# Nanobody mutations against a Eubacteriales 4Fe-4S binding protein

The binder covered a helix of hydrophobic and basic residues near the N-terminus of the target, a 4Fe-4S binding protein from Eubacteriales, along with the segment leading into it and patches farther along the chain. All structures and changes in binding described here were computed, not measured.

Target sequence: MVKSKAPNLRRLFVTAVKKRRKAVVEESACVACGCCVKVCRPGAIEVVRGTTARVNPQRCVGCGLCARECPASVITLQEVAP

Starting nanobody, numbered sequentially: EVQLVESGGGLVQAGGSLRLSCAASGFISKYSPMTWYRQAPGKEREWVAAILGDGTTYYADSVKGRFTISRDNSKNTVYLQMNSLKPEDTAVYYCNVLNYDSHGRVRSYWGQGTQVTVSS

Each variant was compared with the parent sequence, the best design up to that point. All mutations were in the binder.

## G104N

G104 in CDR3 made a backbone hydrogen bond to target R41. The G104N variant was predicted to bind more weakly than the parent sequence and was dropped. It had no reliable docked position, but the loop may need glycine's flexibility here.

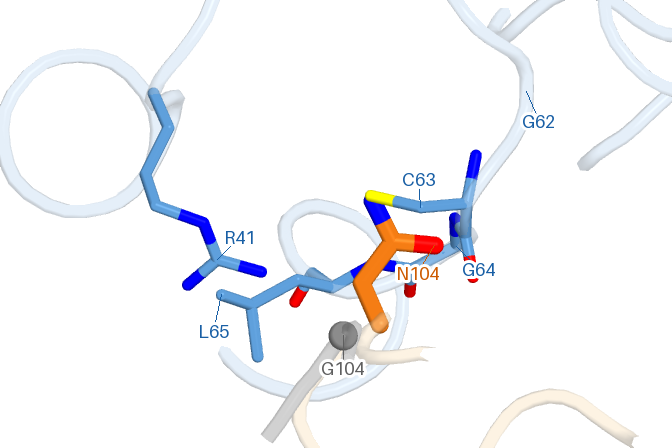
G104N overlaid on the parent pose near target R41 and C63, with the old side chain gray, the new one orange and target residues blue. Each close-up shows one of several predicted models, with close polar atoms joined by dashes; a bond that most other predictions lack is treated as absent in the text.

## Y100V

Y100 in CDR3 lay against target F13, V17 and C63. The predicted effect of Y100V on binding was strongly unfavorable. No convincing complex emerged, plausibly because valine is too short to span those residues as the ring did.

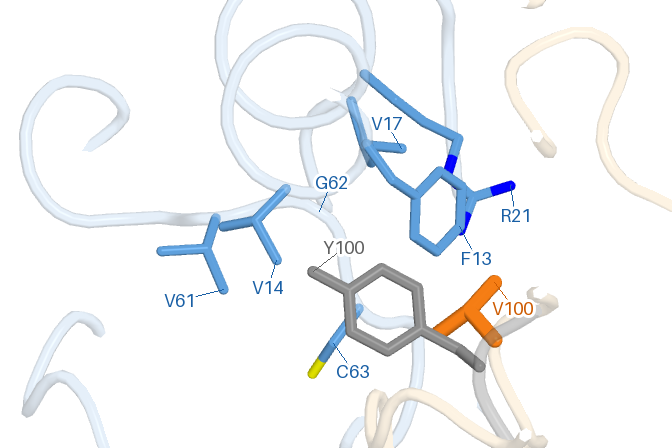
Y100V overlaid on the parent pose near target F13, V17 and C63.

## V106I

V106 in CDR3 rested on target R10 and F13, and its backbone hydrogen-bonded to R10. With V106I, the modelled interaction was severely undermined. The binder's placement became uncertain, suggesting little room for even one more carbon.

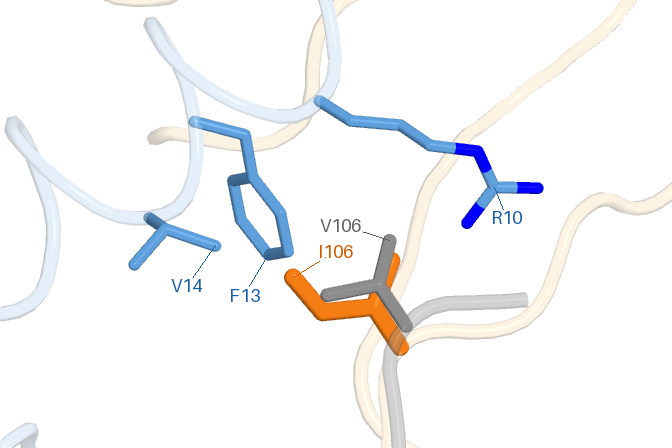
V106I overlaid on the parent pose near target R10, F13 and V14.

## S29N

S29 in CDR1 only grazed target F13 and R21. Predicted target engagement was reduced by S29N. The model gave no dependable arrangement, and the serine's faint contacts did not explain the loss.

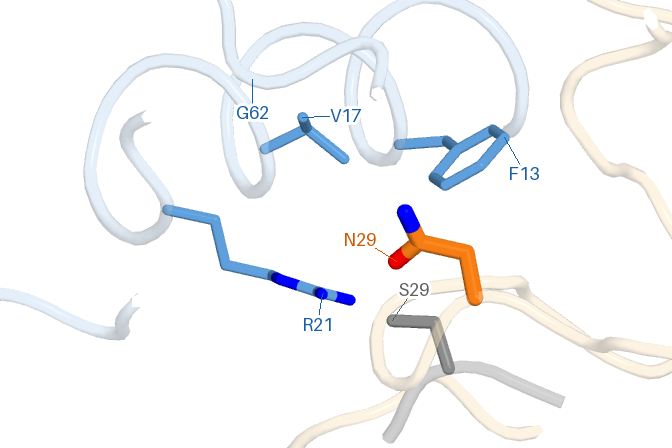
S29N beside target F13, V17 and R21.

## Y58H+R105L

Y58 in CDR2 lay on target P7, while R105 in CDR3 pressed against the like-charged target R41. Together, Y58H+R105L strengthened predicted binding, and the variant became the parent sequence. H58 still touched P7, and L105 still touched R41. Relief of charge repulsion was a plausible reason, although this comparison could not separate the two mutations.

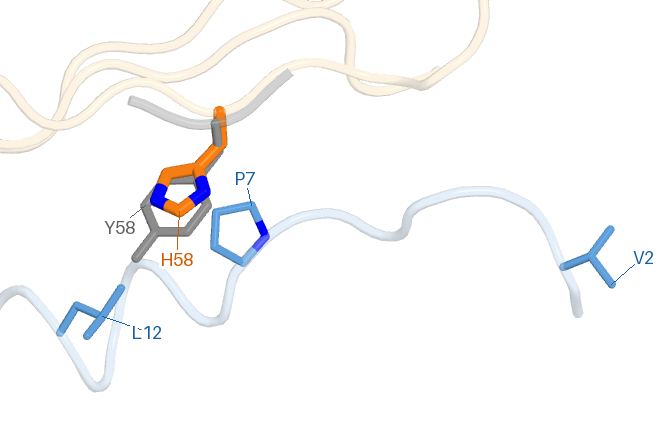
Y58H beside target V2, P7 and L12.

## L105R

L105 sat against target R41, and L105R restored the original arginine while retaining H58. The computed effect on binding was strongly unfavorable, so leucine stayed. The binder could no longer be placed with confidence. This isolated position 105 as important, probably because leucine covers the aliphatic part of R41 without repelling its charge. Whether H58 helped remained unresolved.

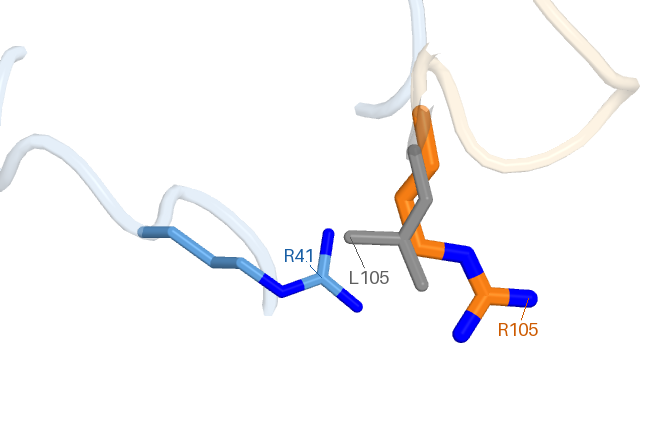
L105R overlaid on the parent pose near target R41.

## P33I+G104S

P33 in CDR1 contacted target L9 and F13, while G104 now only brushed target R41, C63 and L65. The P33I+G104S variant was predicted to bind far more weakly than the parent sequence, and neither mutation was kept. Its docking was unreliable. Both proline and glycine shape the backbone in unusual ways, so either replacement could have distorted a loop.

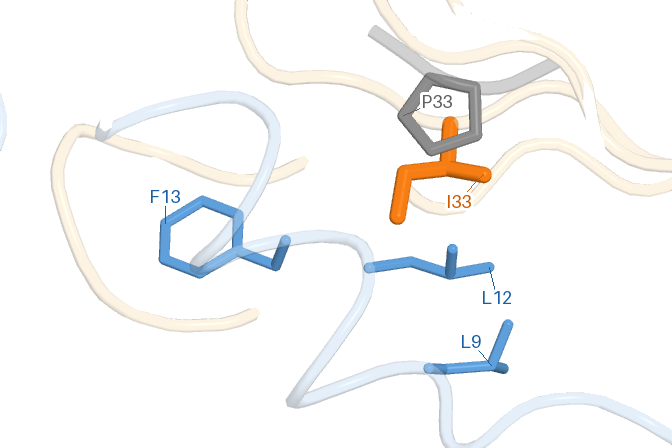
P33I beside target L9, L12 and F13.

## V106E

V106 still met target R10 and F13, with its backbone hydrogen bond to R10. The predicted effect of V106E on binding was heavily unfavorable. No trustworthy complex formed in the model. Glutamate might pair with an arginine, but here it probably forced a longer, charged side chain into a snug space beside F13.

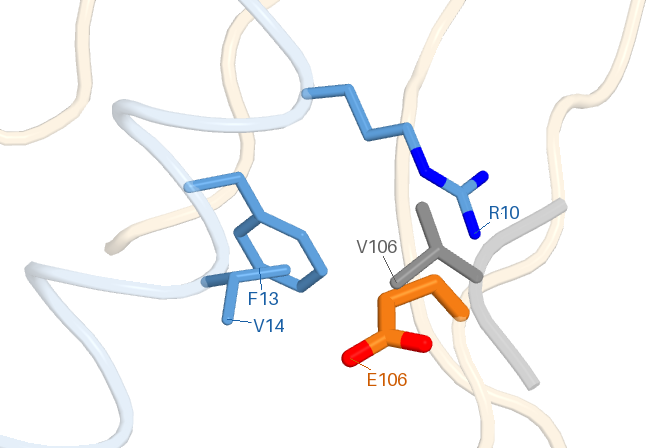
V106E overlaid on the parent pose near target R10, F13 and V14.

## Y100V on the Y58H+R105L background

Y100 continued to bridge target F13, V17 and C63. Due to Y100V, the modelled interaction was greatly weakened. The binder again lacked a well-defined position, suggesting that the gain from Y58H+R105L could not make up for losing the ring.

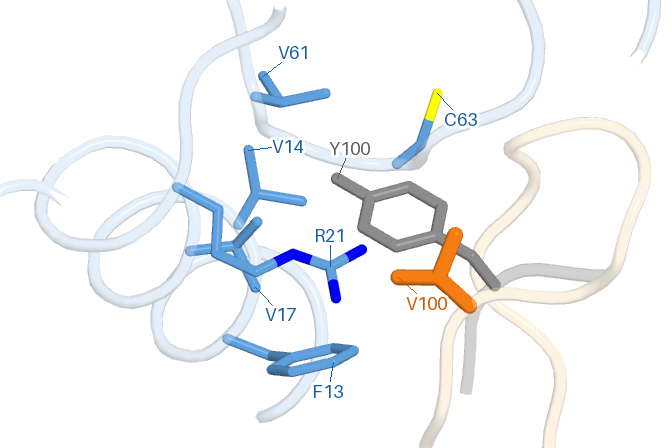
Y100V beside target F13, V17 and C63.

## V106L

V106 offered a compact, branched side chain to target R10 and F13. With V106L, predicted engagement fell far below that of the parent sequence. The binding arrangement was left uncertain. Since leucine and isoleucine are both hydrophobic, size or shape seemed the likelier problem.

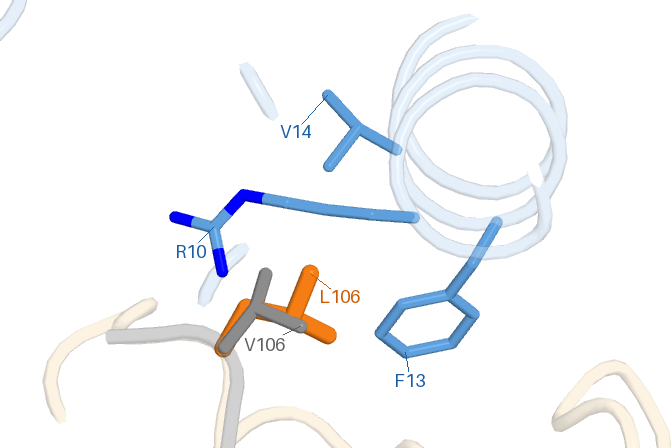
V106L overlaid on the parent pose near target R10, F13 and V14.

## L98F

L98 in CDR3 lay against target L9 and R10. L98F strengthened predicted binding and was carried forward. F98 retained those partners and also reached target F13, probably filling spare room with an aromatic contact. In CDR1, binder S32 gained contact with F13 while binder Y31 lost it.

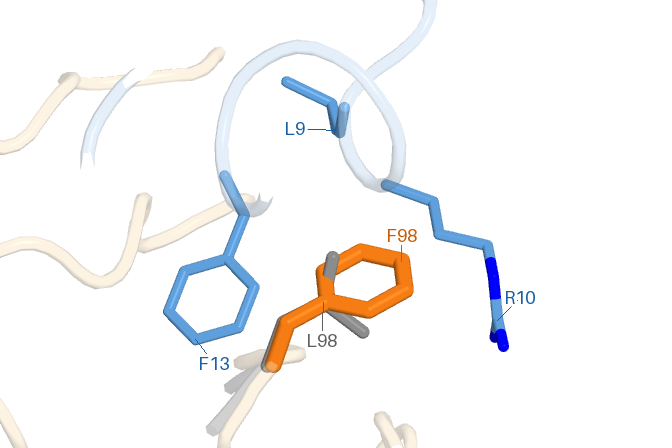
L98F beside target L9, R10 and F13.

## S29D

S29 had no persistent contact with the target in this parent sequence. S29D was evaluated for its effect on binding, and the prediction was favorable, so it was kept. D29 formed a salt bridge with target R21 and leaned on F13, while binder Y31 regained target F13 and settled against E79. The similarly sized but neutral asparagine had fared worse on an earlier background, pointing to negative charge as the useful feature.

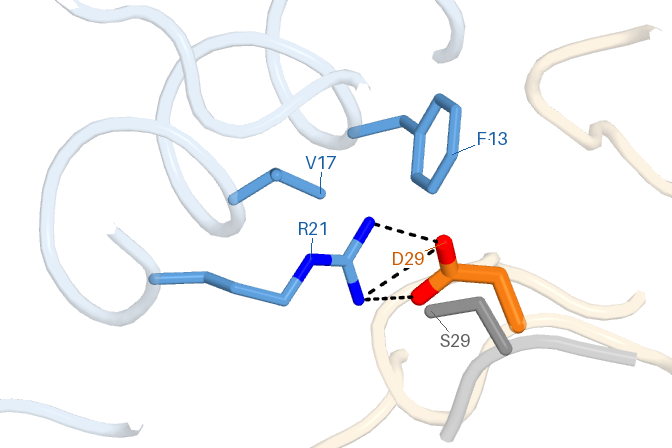
S29D beside target F13, V17 and R21.

## Y100K

The ring of Y100 covered target F13, V17 and C63. The Y100K variant was expected to bind far more weakly than the parent sequence. It yielded no credible docked structure. Lysine has reach but no flat face, and it probably brought an unwelcome positive charge to a hydrophobic patch flanked by arginines.

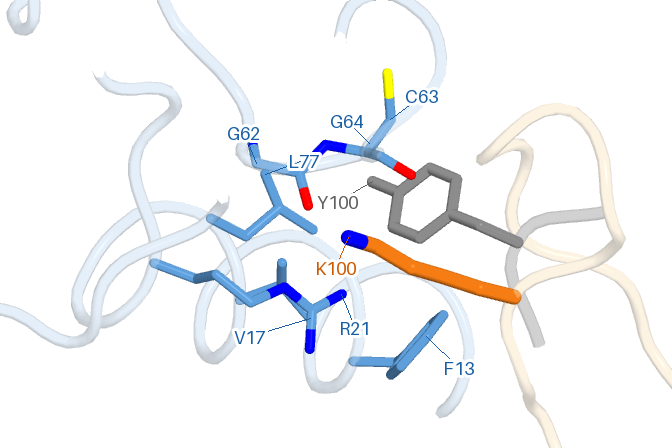
Y100K overlaid on the parent pose near target F13, V17, R21 and C63.

## S32L

S32 in CDR1 touched target F13. The computed effect of S32L on binding was sharply unfavorable. L32 still met F13, but neighboring binder Y31 lost its contacts with target F13, A16 and V17. The bulkier leucine probably pushed that tyrosine off the helix.

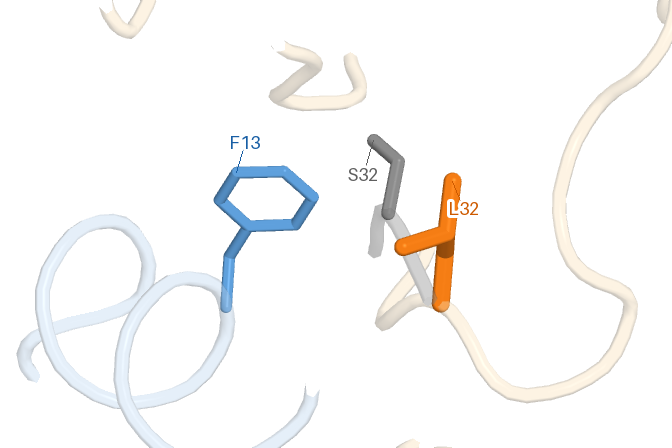
S32L beside target F13.

## Y100M

Y100 again started in contact with target F13, V17 and C63. Y100M substantially undermined the predicted interaction. M100 reached F13 and C63 but missed V17, and binder S102 came away from target R68. A flexible hydrophobic chain apparently could not replace the broad ring, consistent with the valine and lysine results.

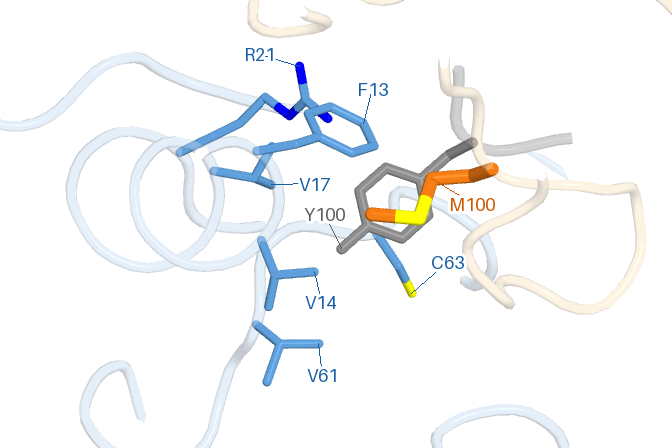
Y100M beside target F13, V17 and C63.

## V106M

V106 lay against target R10 and F13 in this parent sequence. Predicted target engagement was greatly reduced by V106M. M106 kept both partners, and binder D101 gained a backbone hydrogen bond to target R68, but binder S102 lost its contact with that arginine. The longer side chain may have shifted CDR3, fitting the pattern that every replacement tried here was larger than valine.

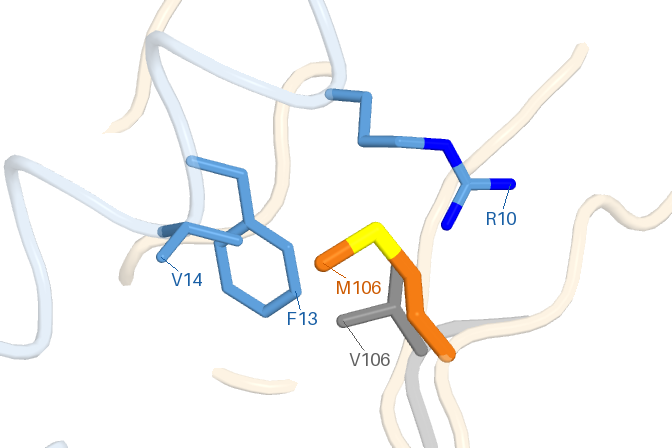
V106M beside target R10, F13 and V14.

## The final design

The best design carried S29D+Y58H+L98F+R105L. It was predicted to bind far better than the starting nanobody, and its interface was modelled with confidence.

Final sequence: EVQLVESGGGLVQAGGSLRLSCAASGFIDKYSPMTWYRQAPGKEREWVAAILGDGTTHYADSVKGRFTISRDNSKNTVYLQMNSLKPEDTAVYYCNVFNYDSHGLVRSYWGQGTQVTVSS

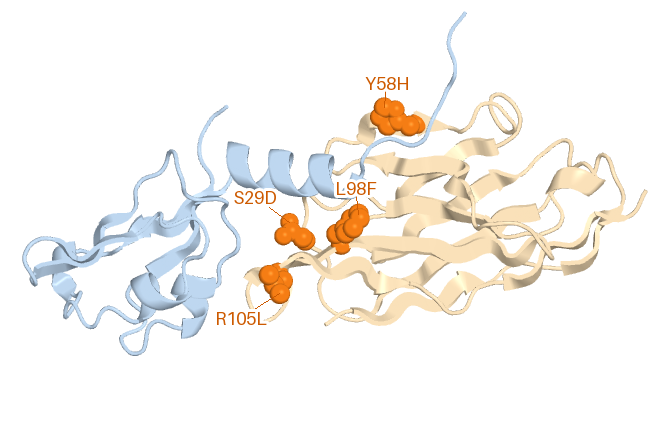
The whole final complex, with the target pale blue, the binder pale orange and the side chains that differ from the start as orange spheres.

## What the target wanted from a binder

The predictions favored a close fit around target F13 and its helix. Binder Y100 spanned target F13, V17 and C63, and its ring outperformed every alternative tried. Phenylalanine suited binder position 98, against target L9, R10 and F13. Small residues were preferred nearby, with valine at binder position 106 and serine at 32, where leucine appeared to displace Y31.

Around the target's arginines, the predictions favored aspartate at binder position 29, pairing with R21, and uncharged leucine at 105, against R41. The binder's K30 salt bridge and Y31 hydrogen bond to target E79, and its W47 contact with target K5, A6 and P7, were present in both the starting and final designs but were never mutated.

The changes predicted to be most costly in the binder were losing the ring at 100, enlarging 32 or 106, and placing arginine at 105. Keeping G104 and P33 was also the safer choice, although P33 was never changed alone.